Side-chain changes in a minibinder modeled against an MmcQ-like protein

A tryptophan in a helix of the target, an MmcQ-like protein, marked the site, alongside a loop phenylalanine and several strand arginines. All structures and binding outcomes here were predicted from modeled complexes, and none was measured.

Target sequence: MLTEERFCKLALGFPEAVQSGHFDVTDFRVRGKIFATLRPKDGRAVVKLSPDEQRLLMETAAGQFEPIPGSWGQRGWTRVVLDMADEASVRHAMAMGWRSVAPKTLLQAAP

Starting binder, 63 residues: QQQQQLVENMDFFEIYHLMEQQGMQFDFDDDEDMDEDFRRAKRFKKKLLKKLRRKNKKKKKKR

A model of the two together, with the target as the first chain:
Amino acid sequence: MLTEERFCKLALGFPEAVQSGHFDVTDFRVRGKIFATLRPKDGRAVVKLSPDEQRLLMETAAGQFEPIPGSWGQRGWTRVVLDMADEASVRHAMAMGWRSVAPKTLLQAAP
Amino acid sequence: QQQQQLVENMDFFEIYHLMEQQGMQFDFDDDEDMDEDFRRAKRFKKKLLKKLRRKNKKKKKKR
């Protein structure tokens, strides 16, 4: 189980991560690109993954990750089932999302 | 009016899914810039709300 508050703190822990928003949803961005979102109304949490990463996490962390319906899920955008998720798995997923959108200069500075 | 309120509360993923259910297809480039997709979804949401408001006016046009 992961709380909404903890989800936000994890996201903001990545280099240059900032909290922003679109519609009525909180998002987390690096240099303008979103790698995670959280809808406060019902706590729907989403992370950006590649389709391969999504498939791997669904296999290795069963019950913690589900694709978003439709083409966004086919692209790898993945709901985090906060009630079932452990922090280490979510941090790993967020790291992959952050790395997928972070600029190369920032990736070279990060470990 | 209730349908209008439901649409007003939809986020990007919900609006985009609705667009797909209505047969709208999109070629995803590996991009990149979700802001363009936000703009498309906002335009669709606005158009849908305008349509729903006109439909609701028909219902309110009682006398």

Each variant was made from, and compared with, the best design up to that point, called the parent sequence. All changes were in the binder.

1. The first variant changed F to W at position 12 and F to Y at position 13, both in helix 2. Binder F12 had packed on target F23 and W72, and F13 on target V46, I68, W72 and W77. Predicted affinity was neither raised nor lowered, and the parent sequence stayed. Binder W12 added a hydrogen bond to target H22, while Y13 gained one to target R79 but left both tryptophans. Gains and losses may have canceled.

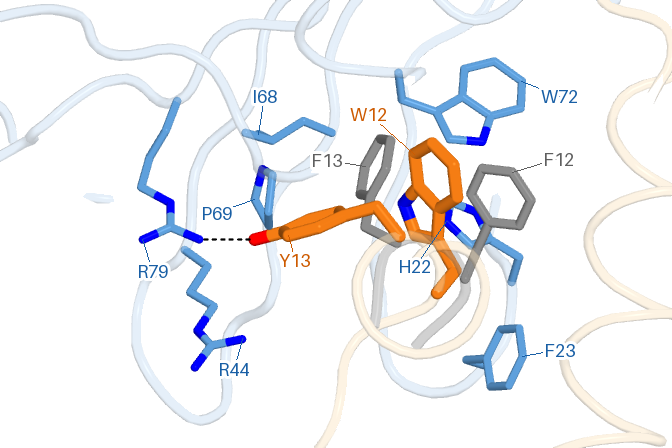
F to W at position 12 and F to Y at position 13 near target H22, F23, I68, W72 and R79, with old side chains gray, new ones orange and target residues blue. The close-ups each come from a single predicted structure, whose polar contacts are dashed; the text follows the consensus of the predictions, so the two can differ.

2. Next came M to V at position 10, A to F at position 41 and K to W at position 45. Loop residue M10 had grazed target F23, and the other two had packed on it from helix 3. With these changes, predicted binding weakened, and they were dropped. No reliable pose emerged, although two large rings might have crowded target F23.

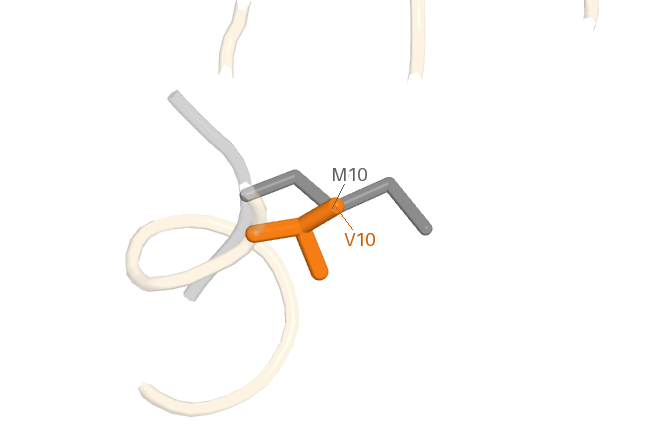
M to V at position 10, with no target residue close enough to draw.

3. This variant carried H to N at position 17, which had rested on target P69, and F to Q at position 28, a loop residue lying against target S71, W72 and R75. It was predicted to associate about as readily as the parent sequence, which was retained. Binder Q28 only brushed target R75, but N17 hydrogen-bonded to the target P69 backbone and Y16 to target R75, perhaps compensating.

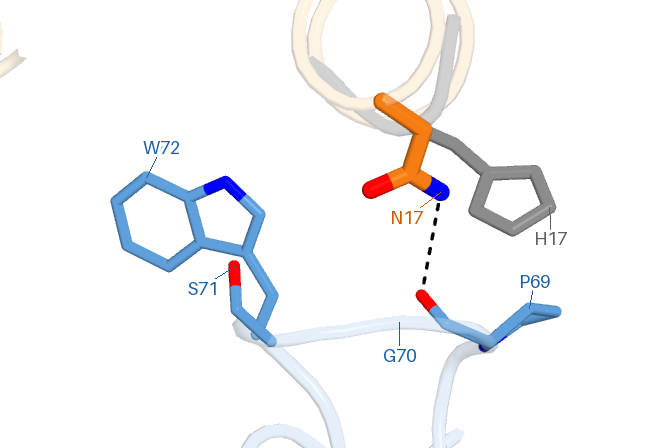
H to N at position 17 beside target P69, G70, S71 and W72.

4. Here the changes were N to S at position 9, barely in contact with target K41, and F to A at position 13, in the pocket of target V46, I68, W72 and W77. When both entered the binder, predicted affinity fell, and neither was kept. The pose was uncertain, but alanine plausibly left that hydrophobic pocket unfilled.

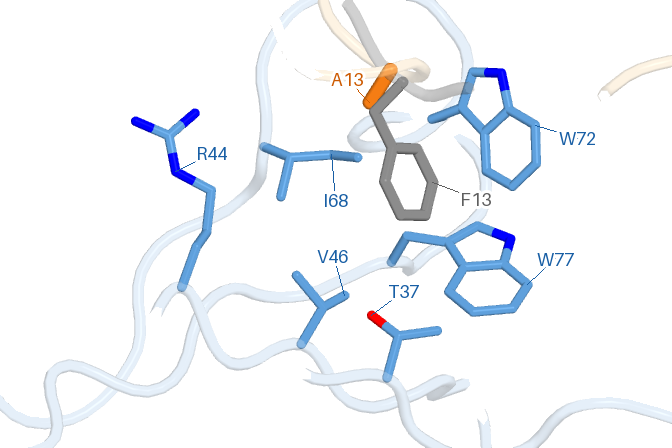
F to A at position 13 among target V46, I68, W72 and W77.

5. Helix 3 received M to L at position 34 and K to I at position 45. Binder M34 had contacted target I34, W72 and W77, and K45 had lain on target F23. Owing to this pair, the predicted interaction was undermined, and the parent sequence stood. No dependable pose was found; branched side chains may have fitted less well than the flexible originals.

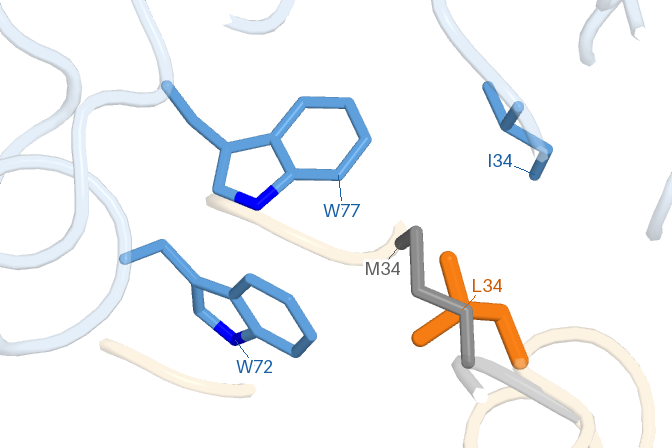
M to L at position 34 with target I34, W72 and W77.

6. Two loop changes followed: M to W at position 10, at the edge of target F23, and D to N at position 33, which had no steady target contact. Computationally, the variant bound comparably to the parent sequence and was not adopted. Both positions seemed peripheral, though the lack of a reliable pose left that tentative.

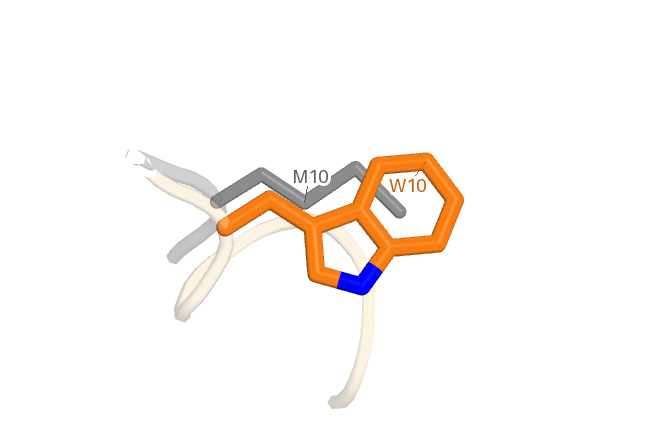
M to W at position 10, with no target residue within drawing range.

7. This variant combined D to E at position 11, F to W at position 12 and F to V at position 28. Binder D11 had formed salt bridges with target R39 and R44, while both phenylalanines had touched target W72. Predicted affinity was essentially unchanged, and so the parent sequence remained. The pose was unresolved, but keeping an acid at 11 and a ring at 12 may have sufficed.

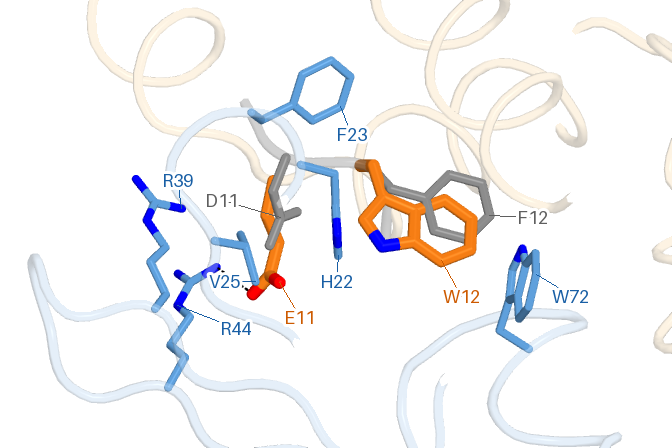
D to E at position 11 and F to W at position 12 near target F23, R39, R44 and W72.

8. Helix 2 received E to I at position 14 and E to F at position 20. The first glutamate had paired with target R39, and the second had hydrogen-bonded to the side chain and backbone of target S71. With both replaced, modeled binding weakened, and the variant was discarded. It gave no trustworthy pose, but neither hydrophobic replacement could have supplied those polar bonds.

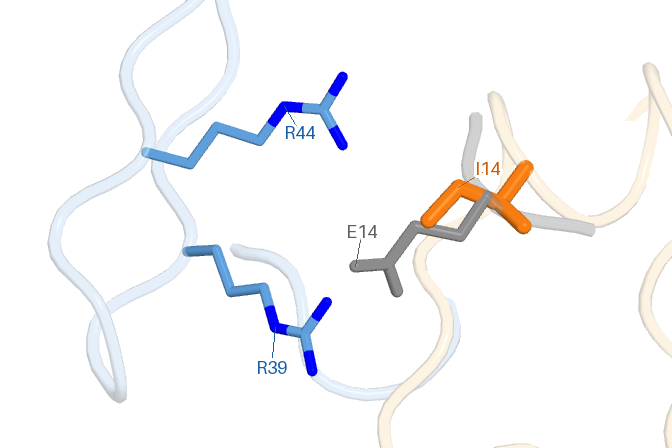
E to I at position 14 near target R39 and R44.

9. The next changes were E to R at position 20, F to I at position 28 and E to V at position 32. Binder E20 and F28 had both met target S71, whereas E32 had no steady partner. The variant was predicted to associate less readily and was set aside, with its pose undetermined. Since position 28 had tolerated glutamine and valine, the charge reversal at 20 was the likelier cause.

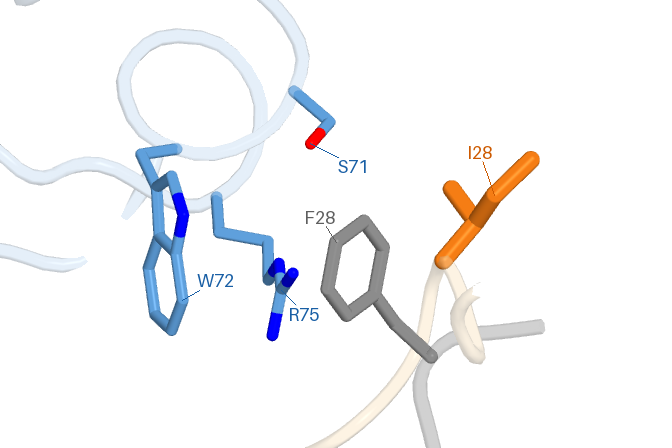
F to I at position 28 beside target S71, W72 and R75.

10. This variant carried D to F at position 11, E to Y at position 20 and M to D at position 34. The originals had engaged, respectively, target R39 and R44, target S71, and target I34, W72 and W77. When these changes were introduced, computed affinity fell, and the parent sequence was kept. No credible pose resulted. Removing either acid, or placing a charge against a hydrophobic patch, could have been responsible.

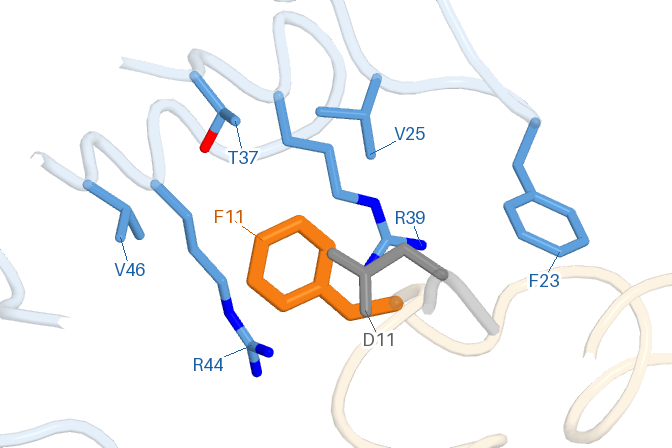
D to F at position 11 near target V25, R39 and R44.

11. F to T at position 13 was paired with F to L at position 38. Binder F13 had occupied the pocket at target V46 and I68, and F38 had lain on target H22 and I34. The predicted interaction was undermined, and both changes were dropped. Although the pose was uncertain, the smaller side chains probably buried less hydrophobic surface.

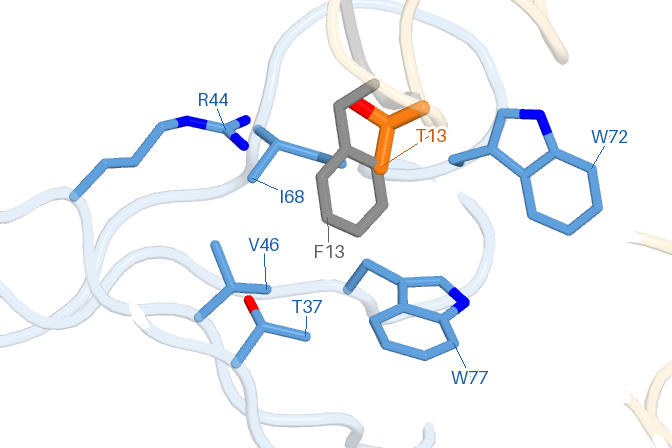
F to T at position 13 among target V46, I68, W72 and W77.

12. Next were E to Y at position 8, a helix 1 residue without steady contacts, and F to E at position 28, which had covered target S71, W72 and R75. Computationally, the variant bound much like the parent sequence, which stayed. Binder Y8 and E28 only skimmed target K41 and R75, respectively, and F12 lost target F23. The ring at 28 again appeared dispensable.

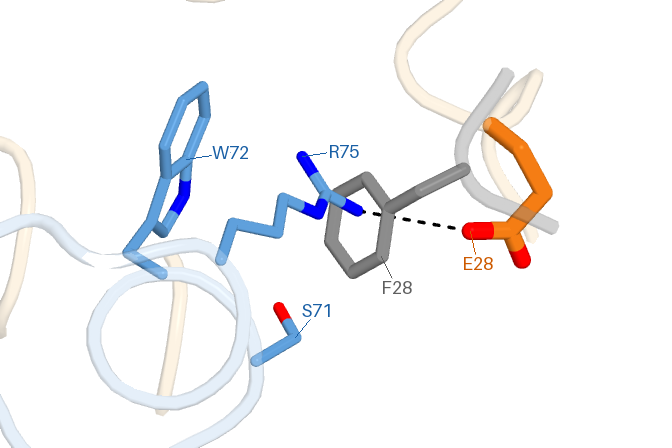
F to E at position 28 near target S71, W72 and R75.

13. This variant changed H to Y at position 17, F to I at position 26 and D to H at position 37. Binder H17 had packed on target P69, F26 had no steady contact, and D37 had grazed target W72. Predicted affinity was raised, and the variant became the parent sequence. Binder Y17 extended across target P69 and G70, and H37 packed on target W72, while I26 stayed clear. Added ring packing was a plausible reason, though no change was isolated.

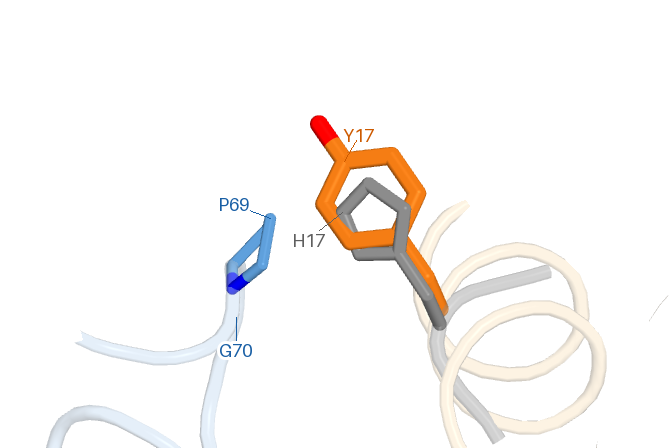
H to Y at position 17 against target P69 and G70.

14. Then came D to E at position 11, F to W at position 13 and Y to S at position 16. Binder D11 had touched target V25 and paired with R39 and R44, F13 had sat in its pocket, and Y16 had leaned on target W72. With these changes, predicted binding improved greatly, and all were carried forward. Binder W13 contacted target V46, I68, W72 and W77, S16 hydrogen-bonded to target W72, and E11 bridged target R44 and R79. Binder N9 gained a backbone hydrogen bond to target R39, while E14 lost that arginine and A41 lost target F23. The larger ring may have filled the pocket better, with serine making room, but credit could not be divided.

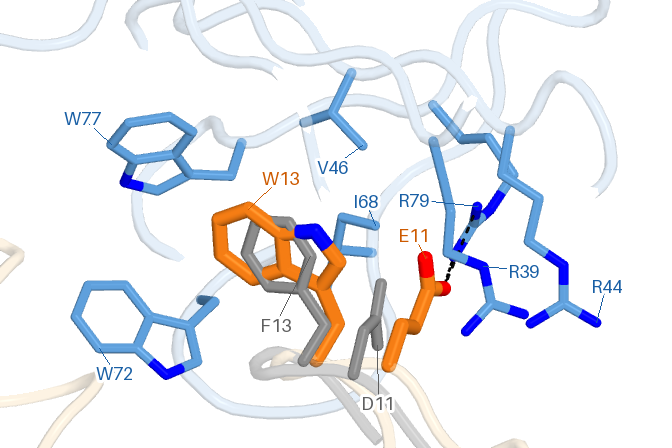
F to W at position 13 and D to E at position 11 with target R44, V46, I68, W72, W77 and R79.

15. This variant carried I to V at position 15, E to V at position 20 and F to W at position 28. Binder I15 had packed on target F23, E20 had hydrogen-bonded to target S71, and F28 had covered target S71, W72 and R75. It was predicted to associate less readily and was not kept. Binder W28 preserved those contacts and A41 regained target F23, but V15 barely reached F23, V20 had no partner, and Y17 left target P69. Losing the bonds to S71 probably contributed.

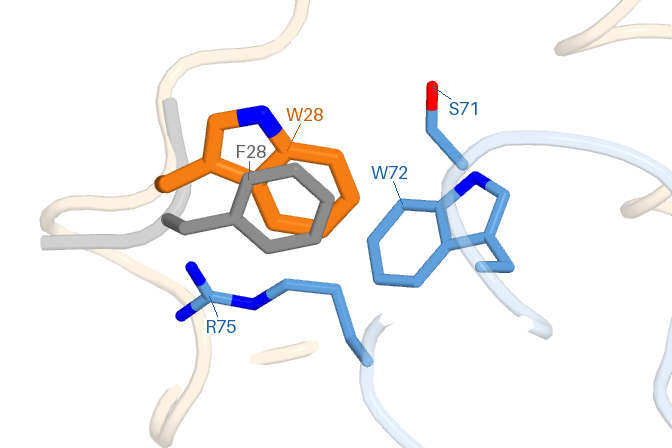
F to W at position 28 beside target S71, W72 and R75.

16. The changes here were E to V at position 11, which had paired with target R44 and R79, and F to W at position 38, which had touched target H22, F23 and I34. When they were introduced, predicted affinity fell sharply, and the parent sequence stood. Binder V11 packed on target V25, R39 and R44 without salt bridges, and W38 retained only target H22 and I34. The missing charge likely mattered, possibly compounded by an oversized ring.

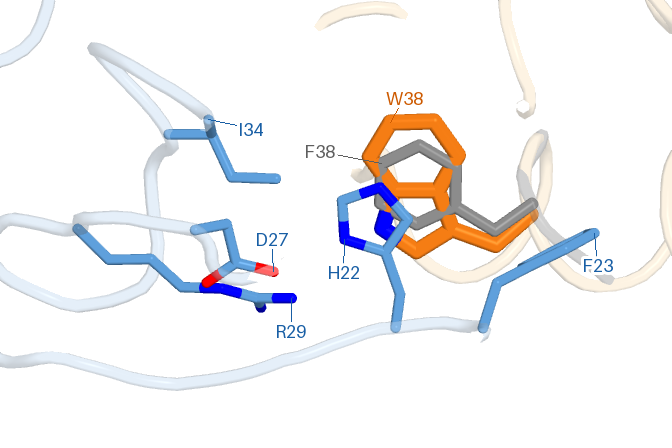
F to W at position 38 near target H22, F23 and I34.

17. E to D at position 32, which had rested on target K33, accompanied F to I at position 38, on target H22, F23 and I34. The modeled interaction was weakened, and the variant was dropped. Binder D32 formed a salt bridge with target K48, but I38 no longer reached target I34. The new ion pair apparently did not repay the lost ring.

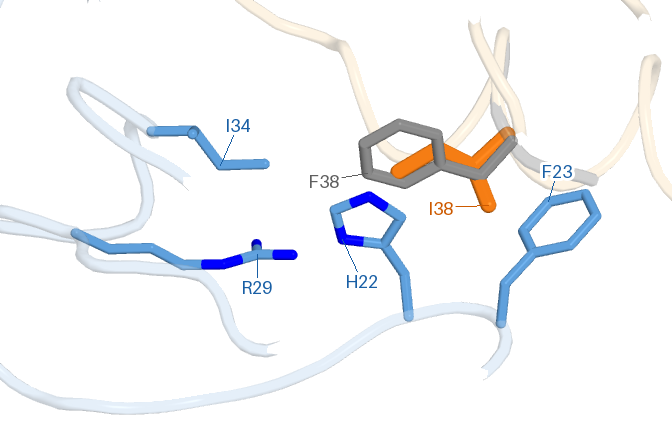
F to I at position 38 with target H22, F23, R29 and I34.

18. This variant changed E to D at position 14, then paired with target R44, and E to P at position 36, which had no steady target contact. Computationally, it bound favorably compared with the parent sequence and replaced it. Binder D14 kept the salt bridge, and P36 made no contact. Binder E11 gained target V25 but lost R79, A41 regained target F23, and the D31 backbone hydrogen-bonded to target K33. These shifts did not clearly explain the gain; proline may have stiffened the first turn of helix 3.

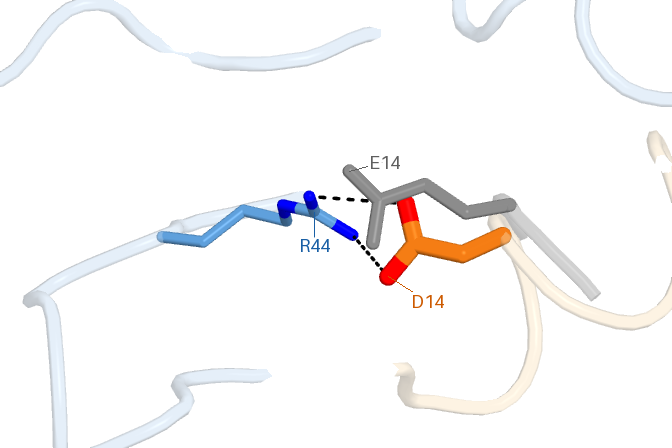
E to D at position 14 beside target R44.

Variant 18, which also inherited the changes of variants 13 and 14, was the best overall. It was predicted to bind far better than the starting binder, with a confidently modeled interface.

Final sequence: QQQQQLVENMEFWDISYLMEQQGMQIDFDDDEDMDPHFRRAKRFKKKLLKKLRRKNKKKKKKR

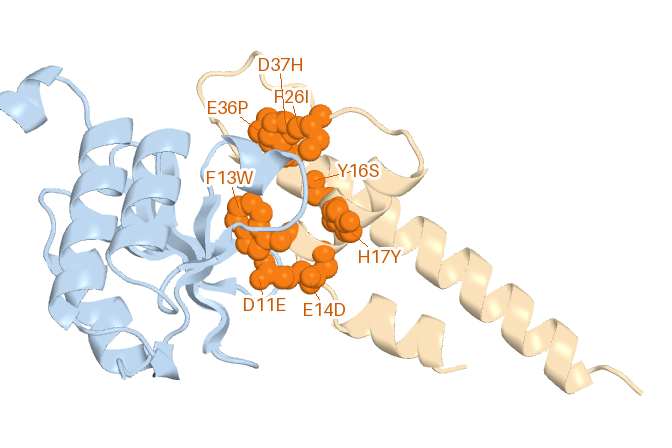
The whole final complex, with the target pale blue, the binder pale orange and side chains differing from the start as orange spheres.

The predictions favored a binder that surrounded target W72 and filled the adjoining V46, I68 and W77 pocket with a large aromatic at position 13, tryptophan in the best design. They also favored methionine at 34 against target I34 and both tryptophans, phenylalanine at 38 on target H22 and I34, acids at 11 and 14 facing target R44, and glutamate at 20 for target S71. Binder F12, A41 and K42 covered target F23, and D35 paired with target R29. Serine at 16, tyrosine at 17, histidine at 37 and proline at 36 accompanied predicted gains, while position 28 was comparatively tolerant.

The predictions disfavored small residues at 13, hydrophobic replacements for the acids at 11, 14 and 20, arginine at 20, and every substitution tried at 34, 38 and 45. Because changes were always made in groups, each of these preferences remained an inference.